Mutating a nanobody against a Methylobacterium DUF6894 protein

The starting design was a nanobody modelled with all three binding loops (CDRs) against a DUF6894 domain-containing protein from Methylobacterium. Every structure and binding outcome here came from prediction, not measurement.

Target sequence: MPAYRFTVTIDDHAPHEPVFRHLRDADQAFDEAGRLAREIWAASGDQRLMRAVVVVTDAEGEIVLEFPFTEAITGP

Starting nanobody: QLQLVESGGGLVQAGGSMRLSCAASGTLLLLEMGWHRQAPGKQRELVAKIKGEALIYDDSVKGRFTISRDNTKNTVYLQMNSLKVEDTAVYYCAAVALSDDIETYWGQGTQVTVSS

A model of the two together, with the target as the first chain:
Amino acid sequence: MPAYRFTVTIDDHAPHEPVFRHLRDADQAFDEAGRLAREIWAASGDQRLMRAVVVVTDAEGEIVLEFPFTEAITGP
Amino acid sequence: QLQLVESGGGLVQAGGSMRLSCAASGTLLLLEMGWHRQAPGKQRELVAKIKGEALIYDDSVKGRFTISRDNTKNTVYLQMNSLKVEDTAVYYCAAVALSDDIETYWGQGTQVTVSS
């Protein structure tokens, strides 16, 4: 299964250590980005997360998607 | 990696005060910090934590203990006032951080002994 790298960025500051997942495809990576953002929000509740983005890159280092925390927090 | 460095602790008379410090260092996204304690023969229990902007205290310490955070948000303090013998325990710094998943990291603990 392909490897995807999940990096949480806040205010364009240098990211923290990334999280790695082996997932079938980009659709699964999108779902995982949302799940991760929601779990981080639940554990932290830090208002700076309103400005945070989960940046997902593939094994070649190409950006696959960017998931703003505002989508995870406000989404149905 | 996340490293928790605790300081403070020791022996104090009942009615006295003590301050604990815990500094987190490392490359993980830090989500939450606080203290738990474990008295002999008891389960480890929450004392106080900071989650976002919320300060959360166990009922047994409300009004006597205060948790706070420095400007960098990677160091937390526990000010313990009006100490009682039942506060005697090993106090553990705890941090919730994102590694492979969301996990809790523990310090080595520091003994707080309250004598009557």
């Amino acid at each position: 299964m392909p490897a995807y790298r999940f990096t949480v960025t806040i205010d364009d500051h240098a990211p923290h250590e990334p999280v790695f997942r082996h997932l079938r495809d980009a659709d699964q990576a999108f779902d995982e980005a949302g799940r991760l953002a929601r779990e981080i929000w639940a554990a932290s509740g830090d208002q700076r997360l309103m400005r945070a983005v989960v940046v997902v890159t593939d094994a070649e280092g190409e950006i696959v998607l960017e998931f703003p925390f505002t989508e995870a927090i406000t989404g149905p | 990696q996340l490293q928790l460095v605790e300081s403070g602790g020791g022996l104090v008379q009942a009615g006295g005060s003590m301050r604990l410090s815990c500094a987190a260092s490392g490359t993980l996204l830090l989500l939450e910090m606080g203290w738990h304690r474990q008295a002999p023969g008891k389960q480890r229990e929450l004392v106080a934590k900071i989650k976002g902007e919320a300060l959360i205290y166990d009922d047994s310490v409300k009004g006597r203990f205060t948790i706070s955070r420095d400007n960098t948000k990677n160091t937390v303090y526990l000010q313990m006032n009006s100490l009682k013998v039942e506060d005697t325990a090993v106090y553990y710094c705890a941090a919730v951080a994102l590694s492979d998943d969301i996990e809790t990291y523990w310090g080595q603990g520091t003994q707080v002994t309250v004598s009557s």

Residues are numbered sequentially along each chain, not by an antibody scheme. In CDR1, T27 and L28 lay against target E17, L29 against target V8 and H16, and L31 against the target helix at I40, A43 and S44. K51 and G52 of CDR2 hydrogen-bonded to the end of that helix. In CDR3, L98 met target V19, D100 paired with target R21, and I102 rested on the helix.

The first mutant, T27V/G52R/L98D, was predicted to destabilize the complex. Binder T27 and G52 had made backbone hydrogen bonds with target E17 and S44, respectively, but the mutant could not be placed reliably, so its contacts were unknown. Arginine may have crowded the helix end, or aspartate may have suited the nonpolar target V19 poorly.

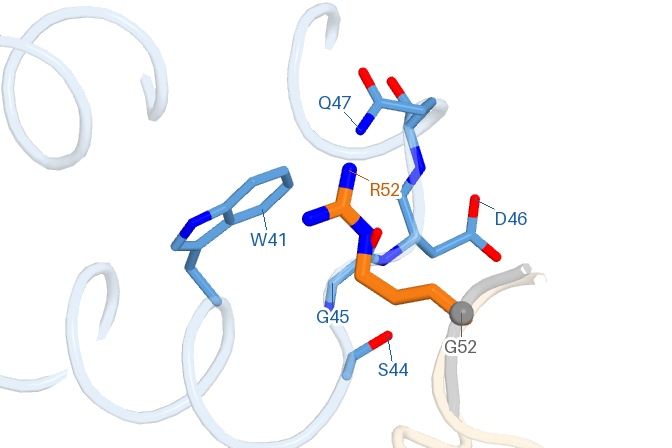
G52R overlaid on the earlier pose near target S44, G45 and D46, with the old side chain gray, the new one orange and target residues blue. Throughout, dashed lines are the polar contacts of just the one model drawn; the discussion ignores those that don't recur across predictions.

S99M, in CDR3, was also predicted to be destabilizing. The serine had only grazed target V19, and the mutant had no dependable pose, so the contacts did not explain the loss.

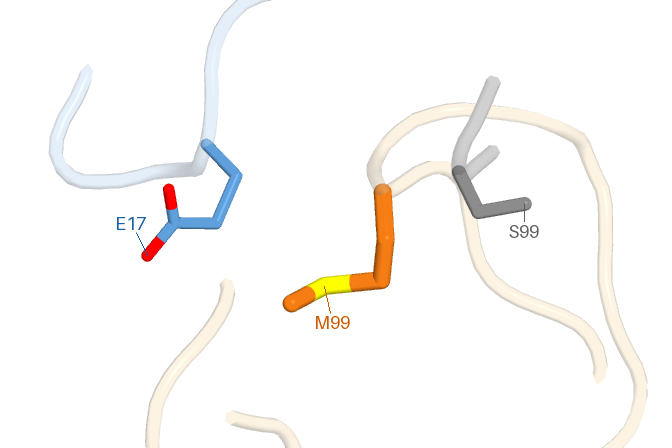
S99M beside target E17.

For L29Y/L98V/D100G, the prediction was a less stable complex. The mutations resized two packing leucines and removed the charge that paired with target R21. No trustworthy arrangement emerged, and any of the three could have been responsible.

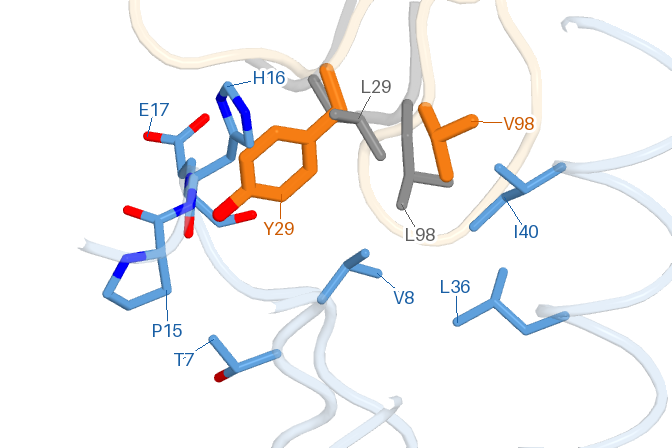
L29Y and L98V overlaid on the earlier pose near target V8, H16 and I40.

L31F lowered the predicted stability on its own. The leucine had fitted against target I40, A43 and S44. The new pose was uncertain, but since phenylalanine is also hydrophobic, the result suggested that size and shape mattered on this face of the helix.

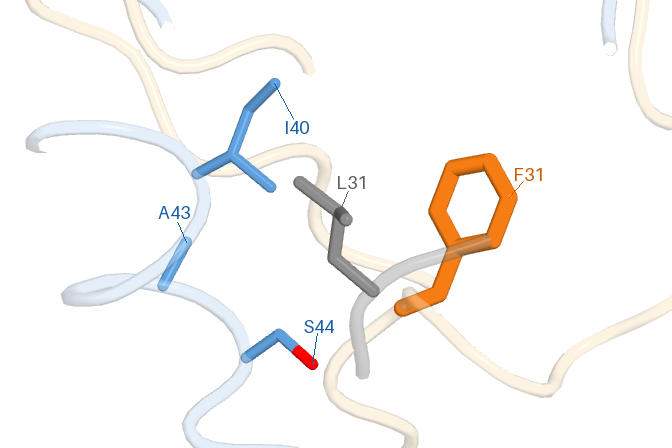
L31F on the earlier pose, with target I40, A43 and S44.

T27Y/G52H/D101I was computed to destabilize the complex, leaving the starting design as the running best. It removed a negative charge near target E39, seemingly a benefit, but also put rings at two positions whose backbones bonded to the target. Without a reliable pose, those effects could not be separated.

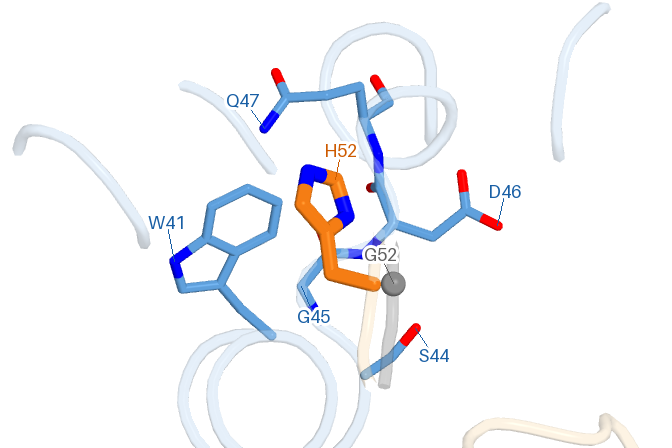
G52H on the earlier pose, near target W41, S44 and G45.

L28V/E32N was predicted to stabilize the complex greatly and became the running best. In CDR1, V28 gave up the leucine's packing on target E17 and only brushed P15 and H16. Binder N32 hydrogen-bonded to the backbone of target A43, which the glutamate had scarcely reached. Carbonyls at a helix end need a hydrogen-bond donor, which an amide supplies and a carboxylate cannot. That was a plausible source of the gain, although neither mutation was tried alone. Elsewhere, binder D101 gained a salt bridge with target R21, and binder I102 lost its packing on target A43.

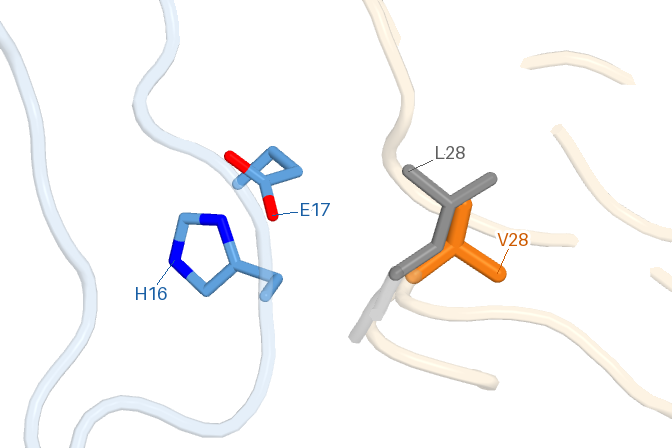
L28V beside target H16 and E17.

Adding L29N/L98F/D100N to that design reduced its predicted stability. Binder N29 lost the leucine's hydrophobic contacts with target V8 and I40 and bonded instead to the target E17 backbone, while binder T27 lost its own backbone bond there. In CDR3, F98 reached beyond target V19 to H16, L36 and I40, and N100 gave up the salt bridge. The extra aromatic packing apparently did not make up for what was lost.

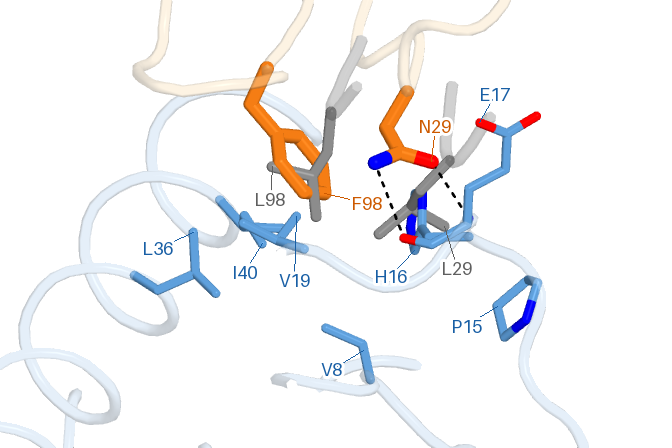
L98F and L29N among target V8, H16, E17, V19, L36 and I40.

L31S/G52H brought a large predicted destabilization and no credible pose. Serine probably could not cover the helix surface as leucine had, and histidine may not have fitted where glycine, having no side chain, approached target S44.

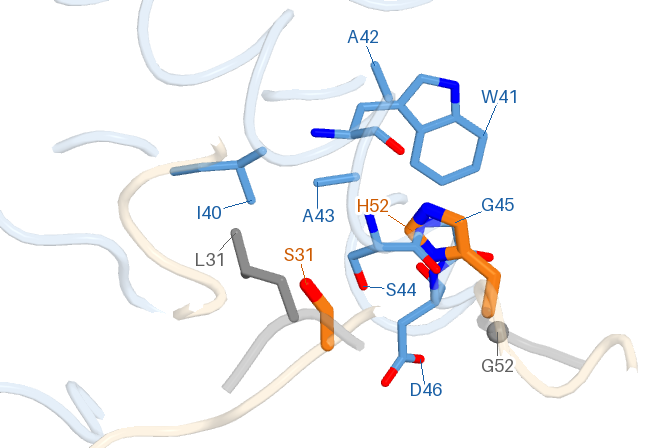
G52H and L31S on the earlier pose, along target I40 to D46.

D100N alone left the predicted stability essentially unchanged and was not kept. The asparagine retained the backbone hydrogen bond to target R21 and replaced the salt bridge with another hydrogen bond. The charge therefore seemed dispensable, which pointed to L29N, L98F or both as the trouble in the earlier triple mutant.

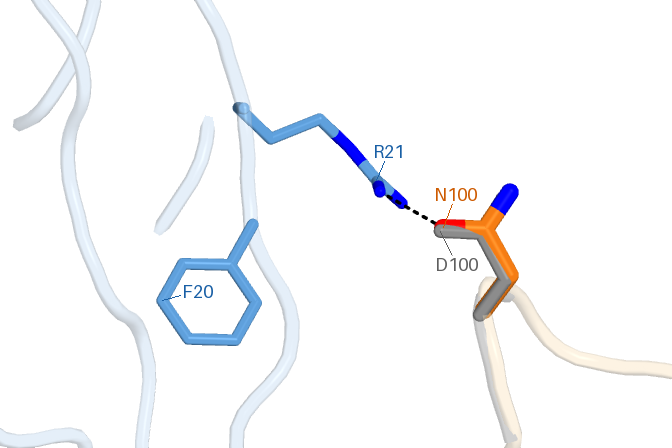
D100N beside target F20 and R21.

With G52Y/L98N/D100R, the complex was predicted to be much less stable. The binder's position was unresolved, but each mutation carried a possible cost: bulk at the helix end, a polar group against target V19, and a positive charge facing target R21.

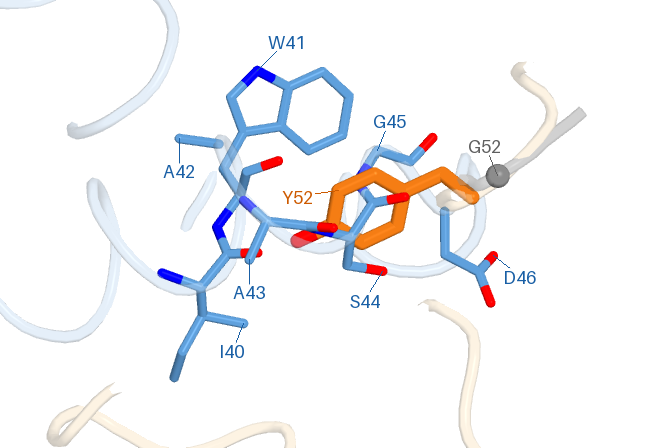
G52Y on the earlier pose, near target A43, S44 and G45.

K51Y was predicted to stabilize the complex and joined L28V/E32N in the running best. Like the lysine, this CDR2 tyrosine hydrogen-bonded to the backbone of target A42, but its packing spread from A43 alone to the stretch from A42 to G45. Binder L31 also recovered a backbone bond to target S44. A broad ring probably covered these small residues better than a flexible chain could.

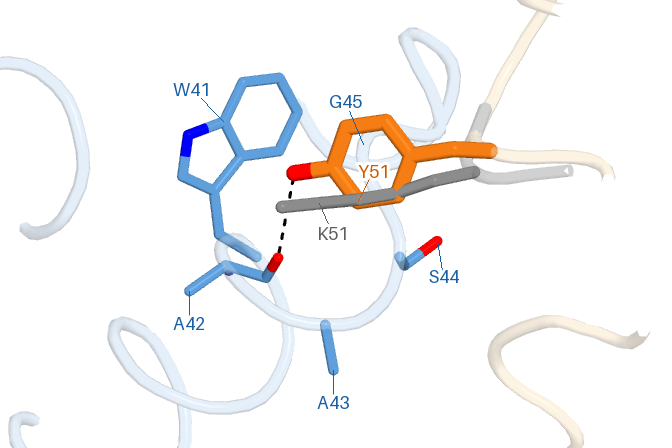
K51Y against target W41 to G45.

N32Q/D100Q/D101E raised the predicted stability further, and all three mutations were carried forward. Binder Q32 preserved the bond to target A43. Binder Q100 lost its salt bridge but kept its backbone bond to target R21, while adding hydrogen bonds to the backbone of target P18 and F20 and packing on V19. Binder E101 still paired with target R21, but no longer bridged to R35 or sat near the like-charged E39. Binder L98 also gained contact with target I40. Each side chain had grown by one methylene, so added reach may have helped, though no single mutation could be credited.

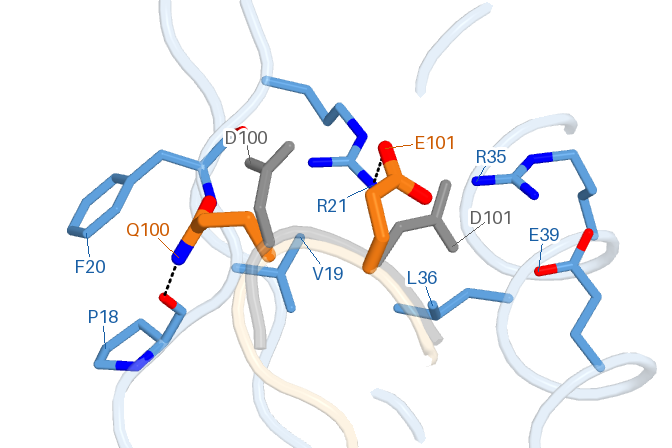
D100Q and D101E with target P18 to R21, R35 and E39.

L29T/L98W/Q100W was predicted to destabilize the complex severely. Its contacts could not be assigned with confidence. Threonine offered less hydrophobic surface for target V8 and H16, and two tryptophans may have been too bulky around target V19.

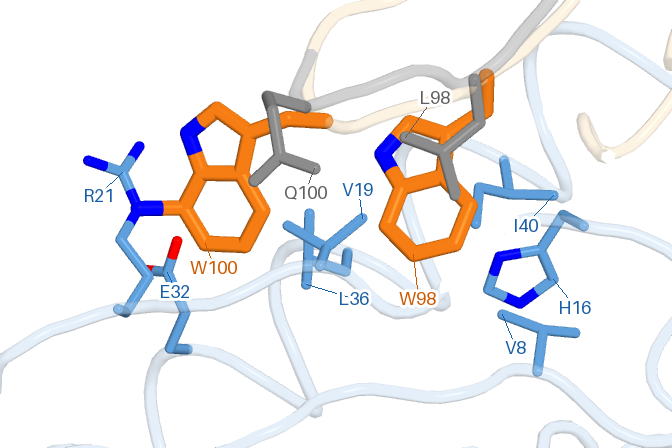
Q100W and L98W near target V19, R21, L36 and I40.

Predicted stability also fell sharply for L29Y/G52Y/Q100Y, which found no convincing placement. Tyrosine had suited binder position 51, but here it replaced a packed leucine, a closely approaching glycine and a hydrogen-bonding amide, roles that a large ring might fill poorly.

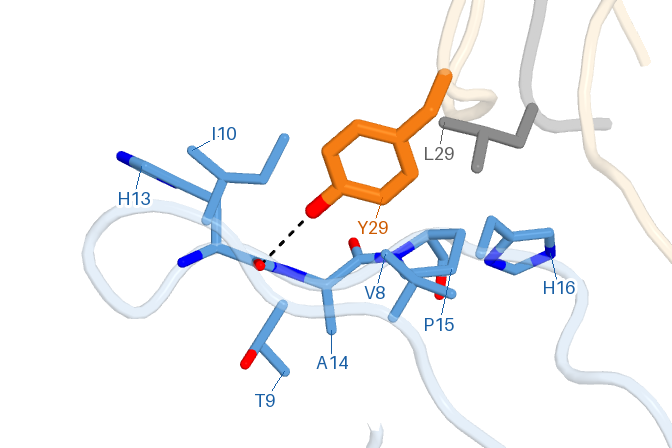
L29Y near target V8, I10 and H16.

S99R/I102Q was strongly destabilizing in the prediction. Binder I102 had been lying against target E39, I40 and, once more, A43, so a polar replacement plausibly weakened that packing. However, the pose was uncertain, and the earlier S99M result suggested that position 99 could have contributed too.

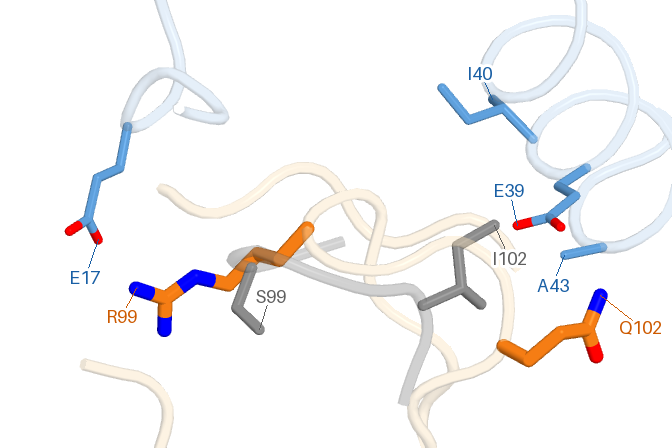
I102Q and S99R on the earlier pose, with target E17, E39, I40 and A43.

Y51K/A54S/Q100P gave a far less stable predicted complex. The restored lysine kept its hydrogen bond but lost packing on target A42 and G45. Proline retained only the backbone bond to target R21, giving up the glutamine's contacts with P18, V19 and F20. Binder position 54 made no lasting contact before or after. Elsewhere, target I40 exchanged binder L98 for L29, and binder E53 came near the like-charged target D46. The losses at positions 51 and 100 were the likeliest causes.

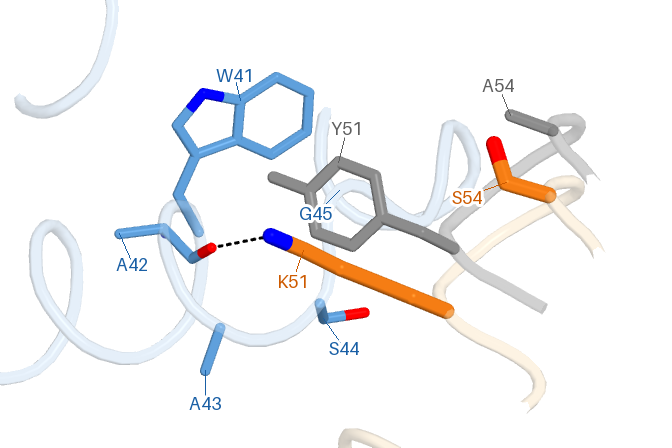
Y51K and A54S near target W41 to G45.

L98N/Q100S was expected to destabilize the complex heavily. No reliable model of its contacts was available, but asparagine was presumably a poor partner for target V19 and I40, and serine too short to reproduce the glutamine's bonds.

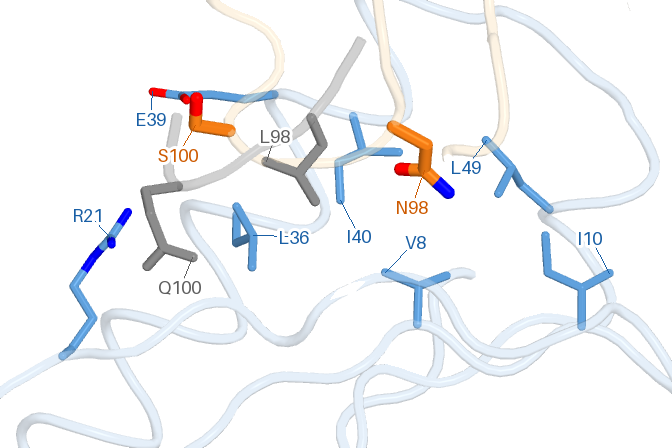
Q100S and L98N on the earlier pose, with target R21, L36 and I40.

The best design overall carried L28V/E32Q/K51Y/D100Q/D101E. Its interface was modelled confidently, and its complex was predicted to be far more stable than the starting one.

Final nanobody: QLQLVESGGGLVQAGGSMRLSCAASGTVLLLQMGWHRQAPGKQRELVAKIYGEALIYDDSVKGRFTISRDNTKNTVYLQMNSLKVEDTAVYYCAAVALSQEIETYWGQGTQVTVSS

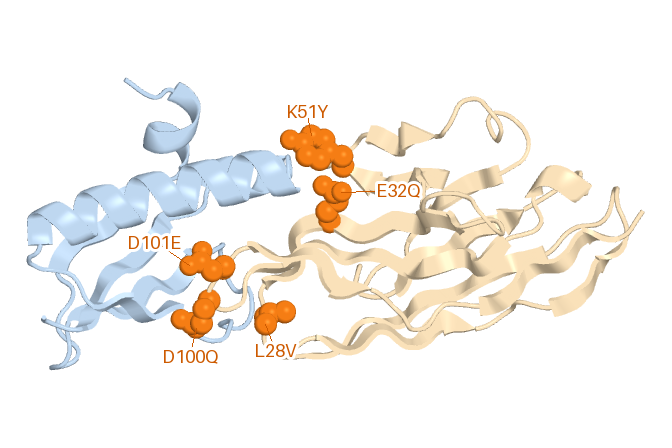
The whole final complex, with the target pale blue, the binder pale orange and the side chains changed from the start as orange spheres.

The predictions favored a binder that combined aliphatic packing with hydrogen bonds to the target's backbone. Binder L29, L31, L98 and I102 covered the surface around target V8, V19, I40 and A43. At the helix end, the preferred design had a neutral amide at binder position 32, tyrosine at 51 and glycine at 52. Along target E17 to R21, it used the backbone of T27, a glutamine at 100 and an acidic residue at 101.

The predictions disfavored phenylalanine at binder position 31 and methionine at 99. Every mutant that replaced G52, or made one of the four aliphatic anchors polar or aromatic, also fared worse, so those changes appeared best avoided, although most were tried only alongside other mutations.